Target, a pyrin domain-containing protein from Percomorphaceae: MTKIKEDLWNTLEDLTHEQLKQFQWFLKQENILEGFSAIPEARLERADRQDTVDRMVEKYGCTAALQMSIRILEKISRNDLAERLSSNSLQVKGMLKESKNTNLKNIK

Starting design, a 66-residue minibinder: SNEEEERILEELISIINSEPDVKLARRKAERFLRENIEKAYSGSFQPIAFKEMMLYMLRLKAKRQQ

In silico complex, binder last:
């Protein structure tokens, strides 16, 4: 298991059941990132969190799966998870201290 | 190919982290992607994904420097 797949899985574990359904709904939509085709509904039918990560990485590769996940987490109002995921996976210096209540800073 | 994508992403992160000047970091990162991604992965998701990731990381870097 790659580090990115592990980070994605840990992030999806912190979604409620309803938030996981929202996350999967966005994966079934075209153009979450411009030019990316949707994951077919049949591939996500009855998918748990691990299945969802596997389907994203199989279709898009790990880098696109990471970017898609960050974008979708923002769309379902889990900016806390989006920031944690990017901090863990990207390690850009100075990110972590501002992440706790940064929804106000990253609006729009 | 997942492990190769992770290696490339780690190198991109290193390029961006090692350069304090955001404009120079962008220039170096764009060169890196052109040399390693845009030619080898033409017609796939990877060039778009890496470009979006680069831009995202550069925005975070600029925000943290303020």
């Amino acid at each position: 298991m790659t580090k990115i797949k592990e980070d994605l899985w840990n992030t999806l574990e912190d979604l409620t059941h309803e938030q996981l359904k929202q996350f999967q709904w966005f994966l079934k939509q075209e153009n979450i990132l411009e030019g990316f085709s949707a994951i077919p509904e049949a591939r996500l039918e009855r998918a748990d969190r691990q299945d969802t990560v596997d389907r994203m990485v199989e279709k898009y590769g790990c880098t696109a799966a990471l970017q898609m996940s960050i974008r979708i987490l923002e769309k379902i109002s889990r900016n806390d998870l989006a920031e944690r995921l990017s901090s863990n996976s990207l390690q850009v210096k100075g990110m972590l201290k501002e992440s706790k209540n940064t929804n106000l800073k990253n609006i729009k | 190919s997942n492990e190769e994508e992770e290696r490339i992403l780690e190198e991109l992160i290193s390029i961006i982290n090692s350069e304090p000047d955001v404009k120079l970091a962008r220039r170096k990162a764009e060169r890196f992607l052109r040399e390693n991604i845009e030619k080898a992965y033409s017609g796939s998701f990877q060039p778009i994904a890496f470009k979006e990731m680069m831009l995202y990381m550069l925005r975070l870097k600029a925000k943290r420097q303020q």

The site comprised the target's N-terminal Thr2 to Ile4, a loop from Leu33 to Phe36, a mostly helical surface from Val57 to Arg71, and a stretch from Ser86 to Lys93. The binder faced it with helices 1 and 3. All structures and binding outcomes described here were computed, and none was measured.

In trial 1, binding was evaluated for leucine in place of the binder's Glu5 and arginine in place of both Phe50 and Leu60, which together greatly hurt predicted binding. Glu5 in helix 1 had hydrogen-bonded to the backbone of target Cys62 and Thr63. In helix 3, Phe50 had rested on target Thr63, while Leu60 had grazed target Ser86. The variant could not be placed reliably. Leucine cannot make those side-chain hydrogen bonds, but no single mutation could be blamed.

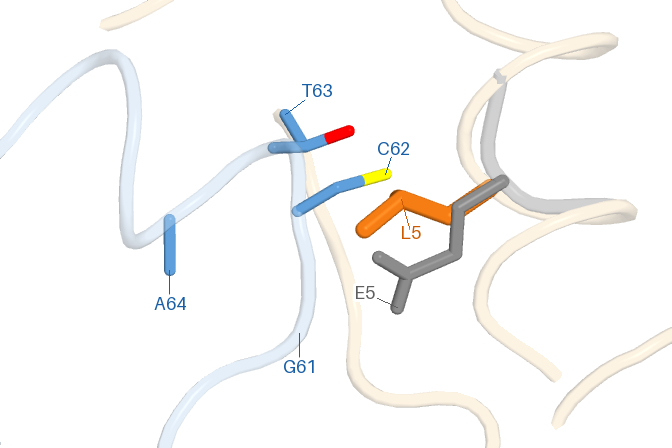
Leucine (orange) in place of Glu5 (gray), overlaid on the earlier pose beside target Gly61 to Ala64 (blue). In every panel, a dashed line is a polar contact in that particular model; the description keeps to bonds found in a majority of the models.

In trial 2, the predicted effect of lysine in place of the binder's Glu6, judged against the best design so far, was a large reduction in binding. This helix 1 glutamate had hydrogen-bonded to target Thr2 and the backbone of Lys3 and Ile4, and no dependable pose emerged without it. Backbone amides at the start of a helix suit a carboxylate, so a positive side chain was probably mismatched.

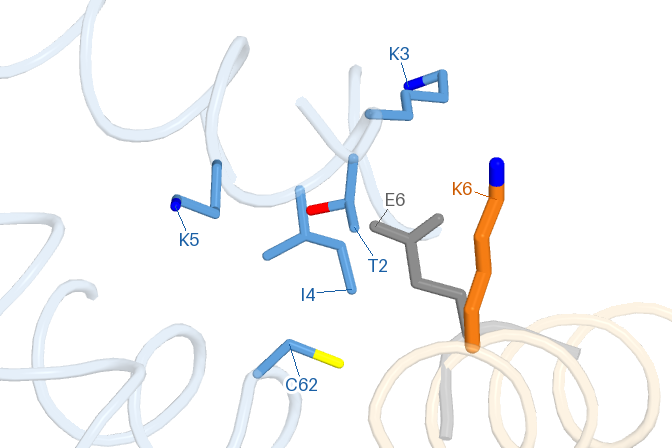
Lysine in place of Glu6, overlaid on the earlier pose beside target Thr2 to Lys5.

Provided asparagine was present in place of Glu6, as in trial 3, the binder's hold was expected to loosen greatly. Again the binding arrangement was uncertain. Asparagine can accept hydrogen bonds, but it presumably lacked the reach or charge with which glutamate engaged the backbone of target Lys3 and Ile4.

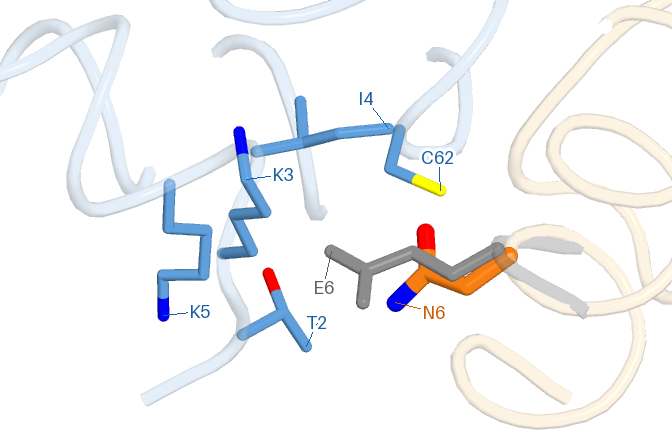
Asparagine in place of Glu6, overlaid on the earlier pose beside target Thr2 to Lys5.

Trial 4 evaluated methionine in place of the binder's Asn17, tyrosine in place of Lys63 and isoleucine in place of Arg64, which together hurt predicted binding. Asn17 in helix 1 had hydrogen-bonded to the backbone of target Gln91 and Lys93. Late in helix 3, Lys63 and Arg64 had touched target Lys105 and Met95, respectively. Losing the asparagine's bonds may have mattered, but the variant had no reliable pose to show it.

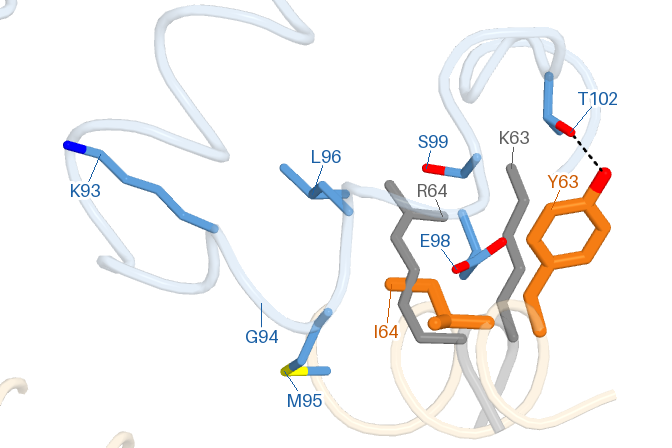
Isoleucine in place of Arg64 and tyrosine in place of Lys63, near target Lys93 to Leu96.

In trial 5, the effect of proline in place of the binder's Phe45 was an improvement in modelled binding, and the mutation was carried forward. At the start of helix 3, phenylalanine had lain against target Phe36 and Tyr60, whereas proline met Gly35 and Phe36. Binder Gln46 also gained contact with target Phe36, while helix 1 contacts shifted and Glu6 lost its bond to target Thr2. A smaller residue may have fitted this target loop more easily.

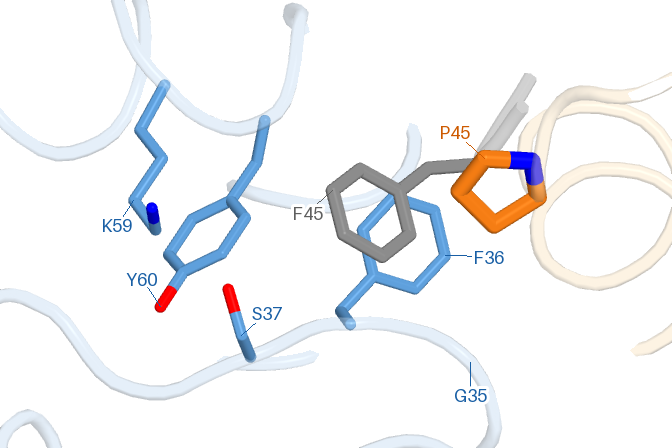
Proline in place of Phe45, with target Gly35, Phe36 and Tyr60.

With isoleucine in place of Leu9, histidine in place of Gln46 and phenylalanine in place of Tyr56 in trial 6, the binder's hold was predicted to loosen sharply. Leu9 had touched target Thr63, Gln46 had hydrogen-bonded to the backbone of target Tyr60, and Tyr56 had bonded to target Ser86. Phenylalanine lacks the hydroxyl for that last bond, but the pose was unresolved and the mutations' effects could not be separated.

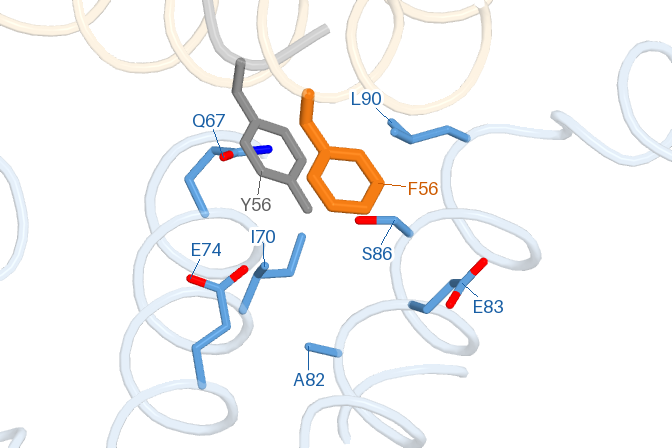
Phenylalanine in place of Tyr56, with target Ile70, Ser86 and Leu90.

In trial 7, binding was evaluated for alanine in place of the binder's Ile13, which helped predicted binding and was kept alongside Pro45. Isoleucine had pressed against target Leu90 from helix 1, whereas alanine scarcely reached it. Binder Asn2 gained a hydrogen bond to the backbone of target Cys62, and binder Glu3 met target Thr2, although other contacts lapsed. Removing bulk possibly let the helix settle differently.

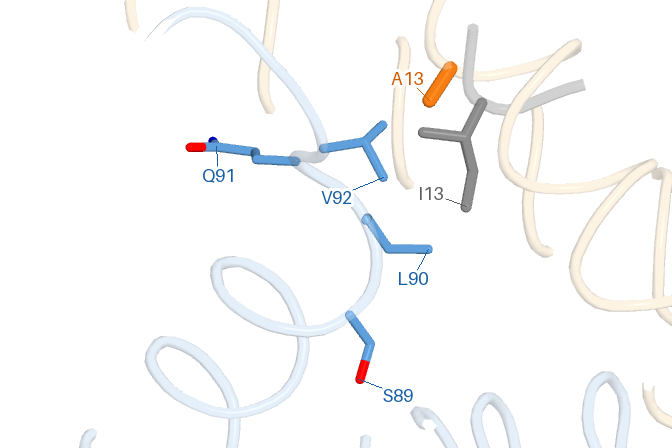
Alanine in place of Ile13, with target Ser89 to Val92.

In trial 8, the computed effect of leucine in place of the binder's Ala13, phenylalanine in place of Asn17 and tyrosine in place of Arg64 was a reduction in binding. In the best design so far, these positions had made little or no steady contact. Leu13 now met target Leu90 and Met95, Phe17 met target Val92, Met95 and Leu96, and Tyr64 met target Leu96. The added hydrophobic contacts did not explain the decline.

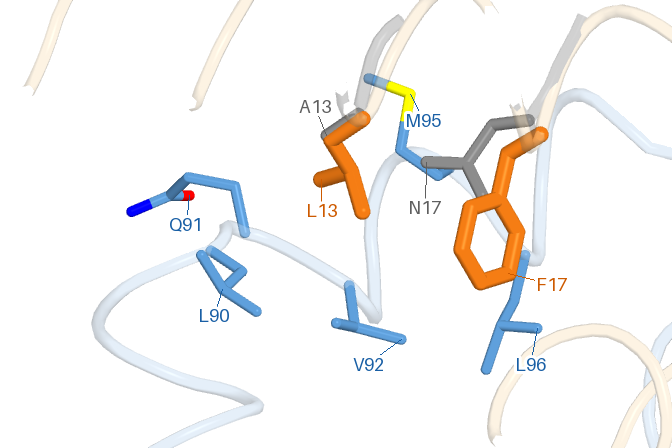
Phenylalanine in place of Asn17 and leucine in place of Ala13, near target Leu90, Val92 and Met95, with the earlier binder overlaid on the new pose.

Provided methionine stood in place of Gln46, as in trial 9, the binder's hold was expected to loosen. Methionine kept this helix 3 position against target Phe36 and also reached Thr63. Elsewhere, binder Lys63 gained a salt bridge with target Glu83, but Tyr56 lost its bond to target Ser86, and helix 1 lost packing against target Thr2 and Lys3. Those losses may have outweighed the gains.

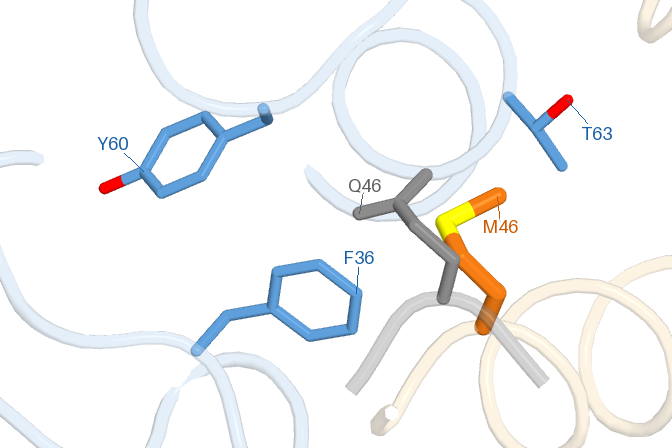
Methionine in place of Gln46, with target Phe36, Tyr60 and Thr63.

Trial 10 evaluated alanine in place of the binder's Lys23, which neither helped nor hurt predicted binding appreciably and was not kept. Neither side chain engaged the target steadily from this helix 2 position, consistent with the outcome, although binder Glu5 and Tyr56 lost some contact.

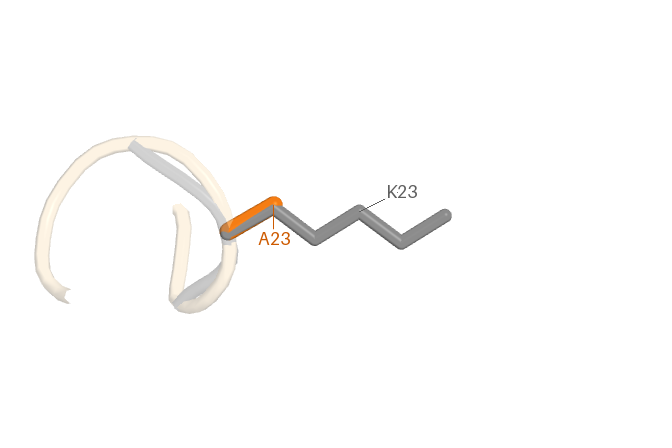
Alanine in place of Lys23, with the earlier binder overlaid on the new pose and no target residue near enough to draw.

In trial 11, the effect of lysine in place of the binder's Ile48 was a large reduction in modelled binding. Isoleucine in helix 3 had leaned on target Glu34. Lysine only brushed that residue and formed no salt bridge despite its opposite charge. The loop may have been better served by nonpolar packing, though the contacts hardly accounted for so large a loss.

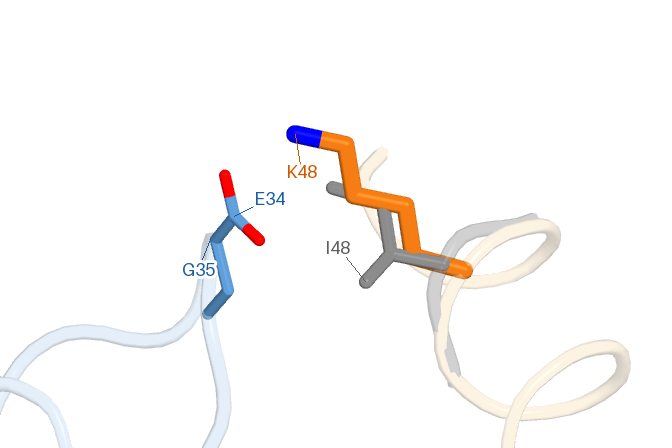
Lysine in place of Ile48, with target Glu34 and Gly35.

With aspartate in place of Met53 in trial 12, the binder's hold was predicted to loosen greatly. Methionine had reached from the middle of helix 3 to target Leu66, Gln67 and Leu90, and the variant yielded no trustworthy pose. Burying a short, charged side chain beside these leucines was probably costly.

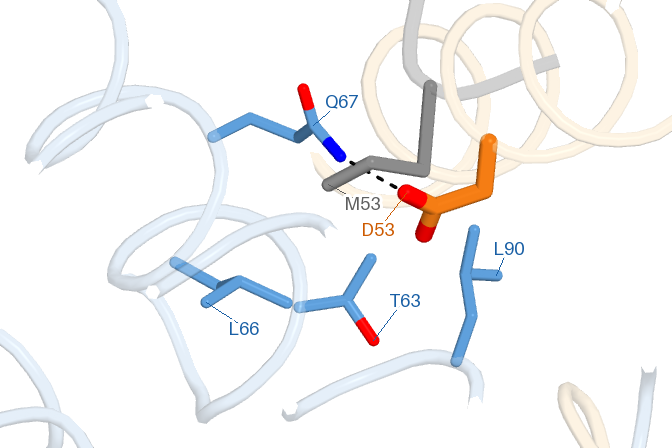
Aspartate in place of Met53, with target Leu66, Gln67 and Leu90.

In trial 13, binding was evaluated for asparagine in place of the binder's Pro45, which left predicted binding about the same, so proline stayed. Asparagine kept the contacts with target Gly35 and Phe36 and added a hydrogen bond to the Gly35 backbone, while binder Ile48 lost contact with target Glu34. This suggested that modest size mattered more here than proline's rigid ring.

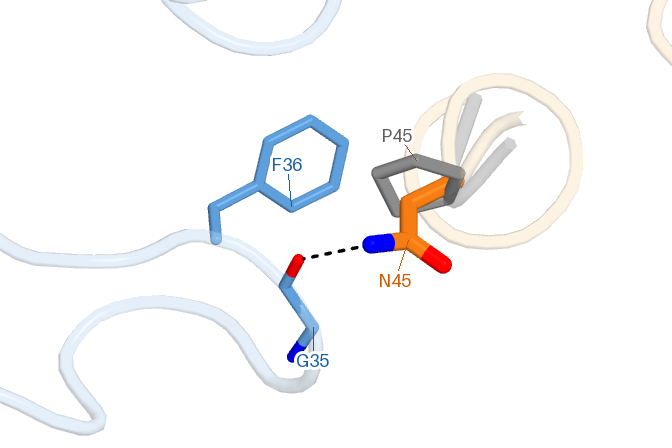
Asparagine in place of Pro45, with target Gly35 and Phe36.

In trial 14, the predicted effect of tryptophan in place of the binder's Gln46, judged against the best design so far, was a large reduction in binding. Glutamine had rested on target Phe36, but tryptophan found no steady partner. Binder Pro45, Ile48 and Glu52 also lost contact with target Gly35, Glu34 and Gln67, respectively. The bulky ring probably unsettled this end of helix 3.

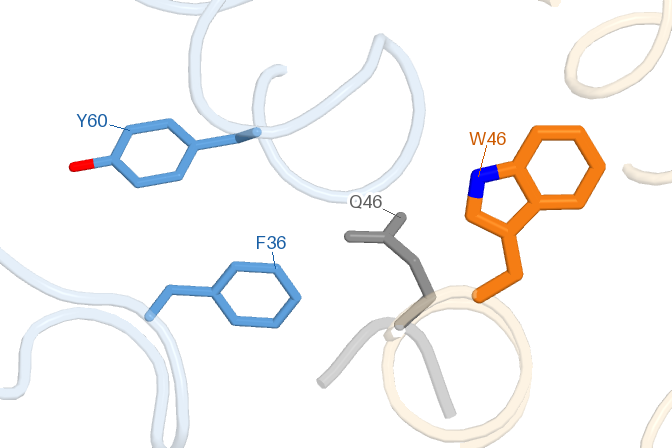
Tryptophan in place of Gln46, with target Phe36 and Tyr60.

Given histidine in place of Ile8, phenylalanine in place of Glu10 and valine in place of Asn36 in trial 15, the binder's hold was expected to tighten greatly, and all three were carried forward. Glu10 had made no steady contact, whereas Phe10 lay against target Lys3 and Ile4. Positions 8 in helix 1 and 36 in helix 2 had no steady target partner before or after. Binder Leu9 and Ala13 gained packing against target Leu90, while binder Asn2 and Glu3 lost contacts. An aromatic ring covering the target's isoleucine and the lysine's nonpolar stem was a plausible cause, but no variant isolated it.

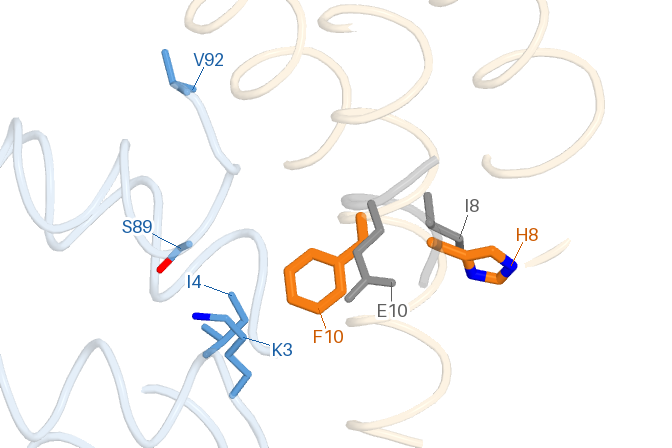
Phenylalanine in place of Glu10 and histidine in place of Ile8, with target Lys3, Ile4, Ser89 and Val92.

Trial 16 evaluated aspartate in place of the binder's Glu6, which greatly hurt predicted binding. Aspartate still touched target Ile4 but lost the hydrogen bonds to the Lys3 and Ile4 backbone, and binder Phe10 slipped off target Ile4. Because the charge was unchanged, glutamate's extra methylene appeared necessary to reach the backbone.

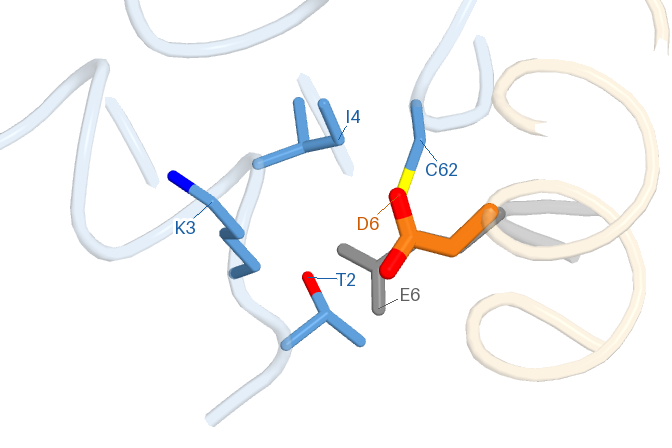
Aspartate in place of Glu6, with target Thr2, Lys3 and Ile4.

The best design overall came from trial 15. It carried His8, Phe10, Ala13, Val36 and Pro45 and was predicted to bind far better than the start.

Its sequence was: SNEEEERHLFELASIINSEPDVKLARRKAERFLREVIEKAYSGSPQPIAFKEMMLYMLRLKAKRQQ

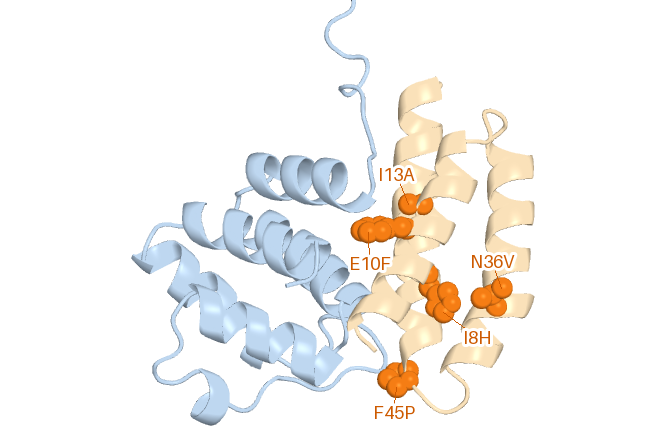
The final complex, with the target pale blue, the binder pale orange and side chains differing from the start as orange spheres.

On binder helix 1, the predictions favored glutamate at position 6, bonded to the backbone of target Lys3 and Ile4, and a small residue at 13 beside target Leu90. Glu5, bonded to target Cys62 and Thr63, and an aromatic residue at 10 were supported only by combined mutations. On helix 3, they favored proline or asparagine at 45, glutamine at 46 and isoleucine at 48 along the target's Glu34 to Phe36 loop, and hydrophobic Met53 against target Leu66 and Leu90. Tyr56 bonded to target Ser86 but was never varied alone. The predictions disfavored shortening or reversing the charge of binder residue 6, methionine or tryptophan at 46, lysine at 48, aspartate at 53, and bulky hydrophobic residues introduced together at 13, 17 and 64.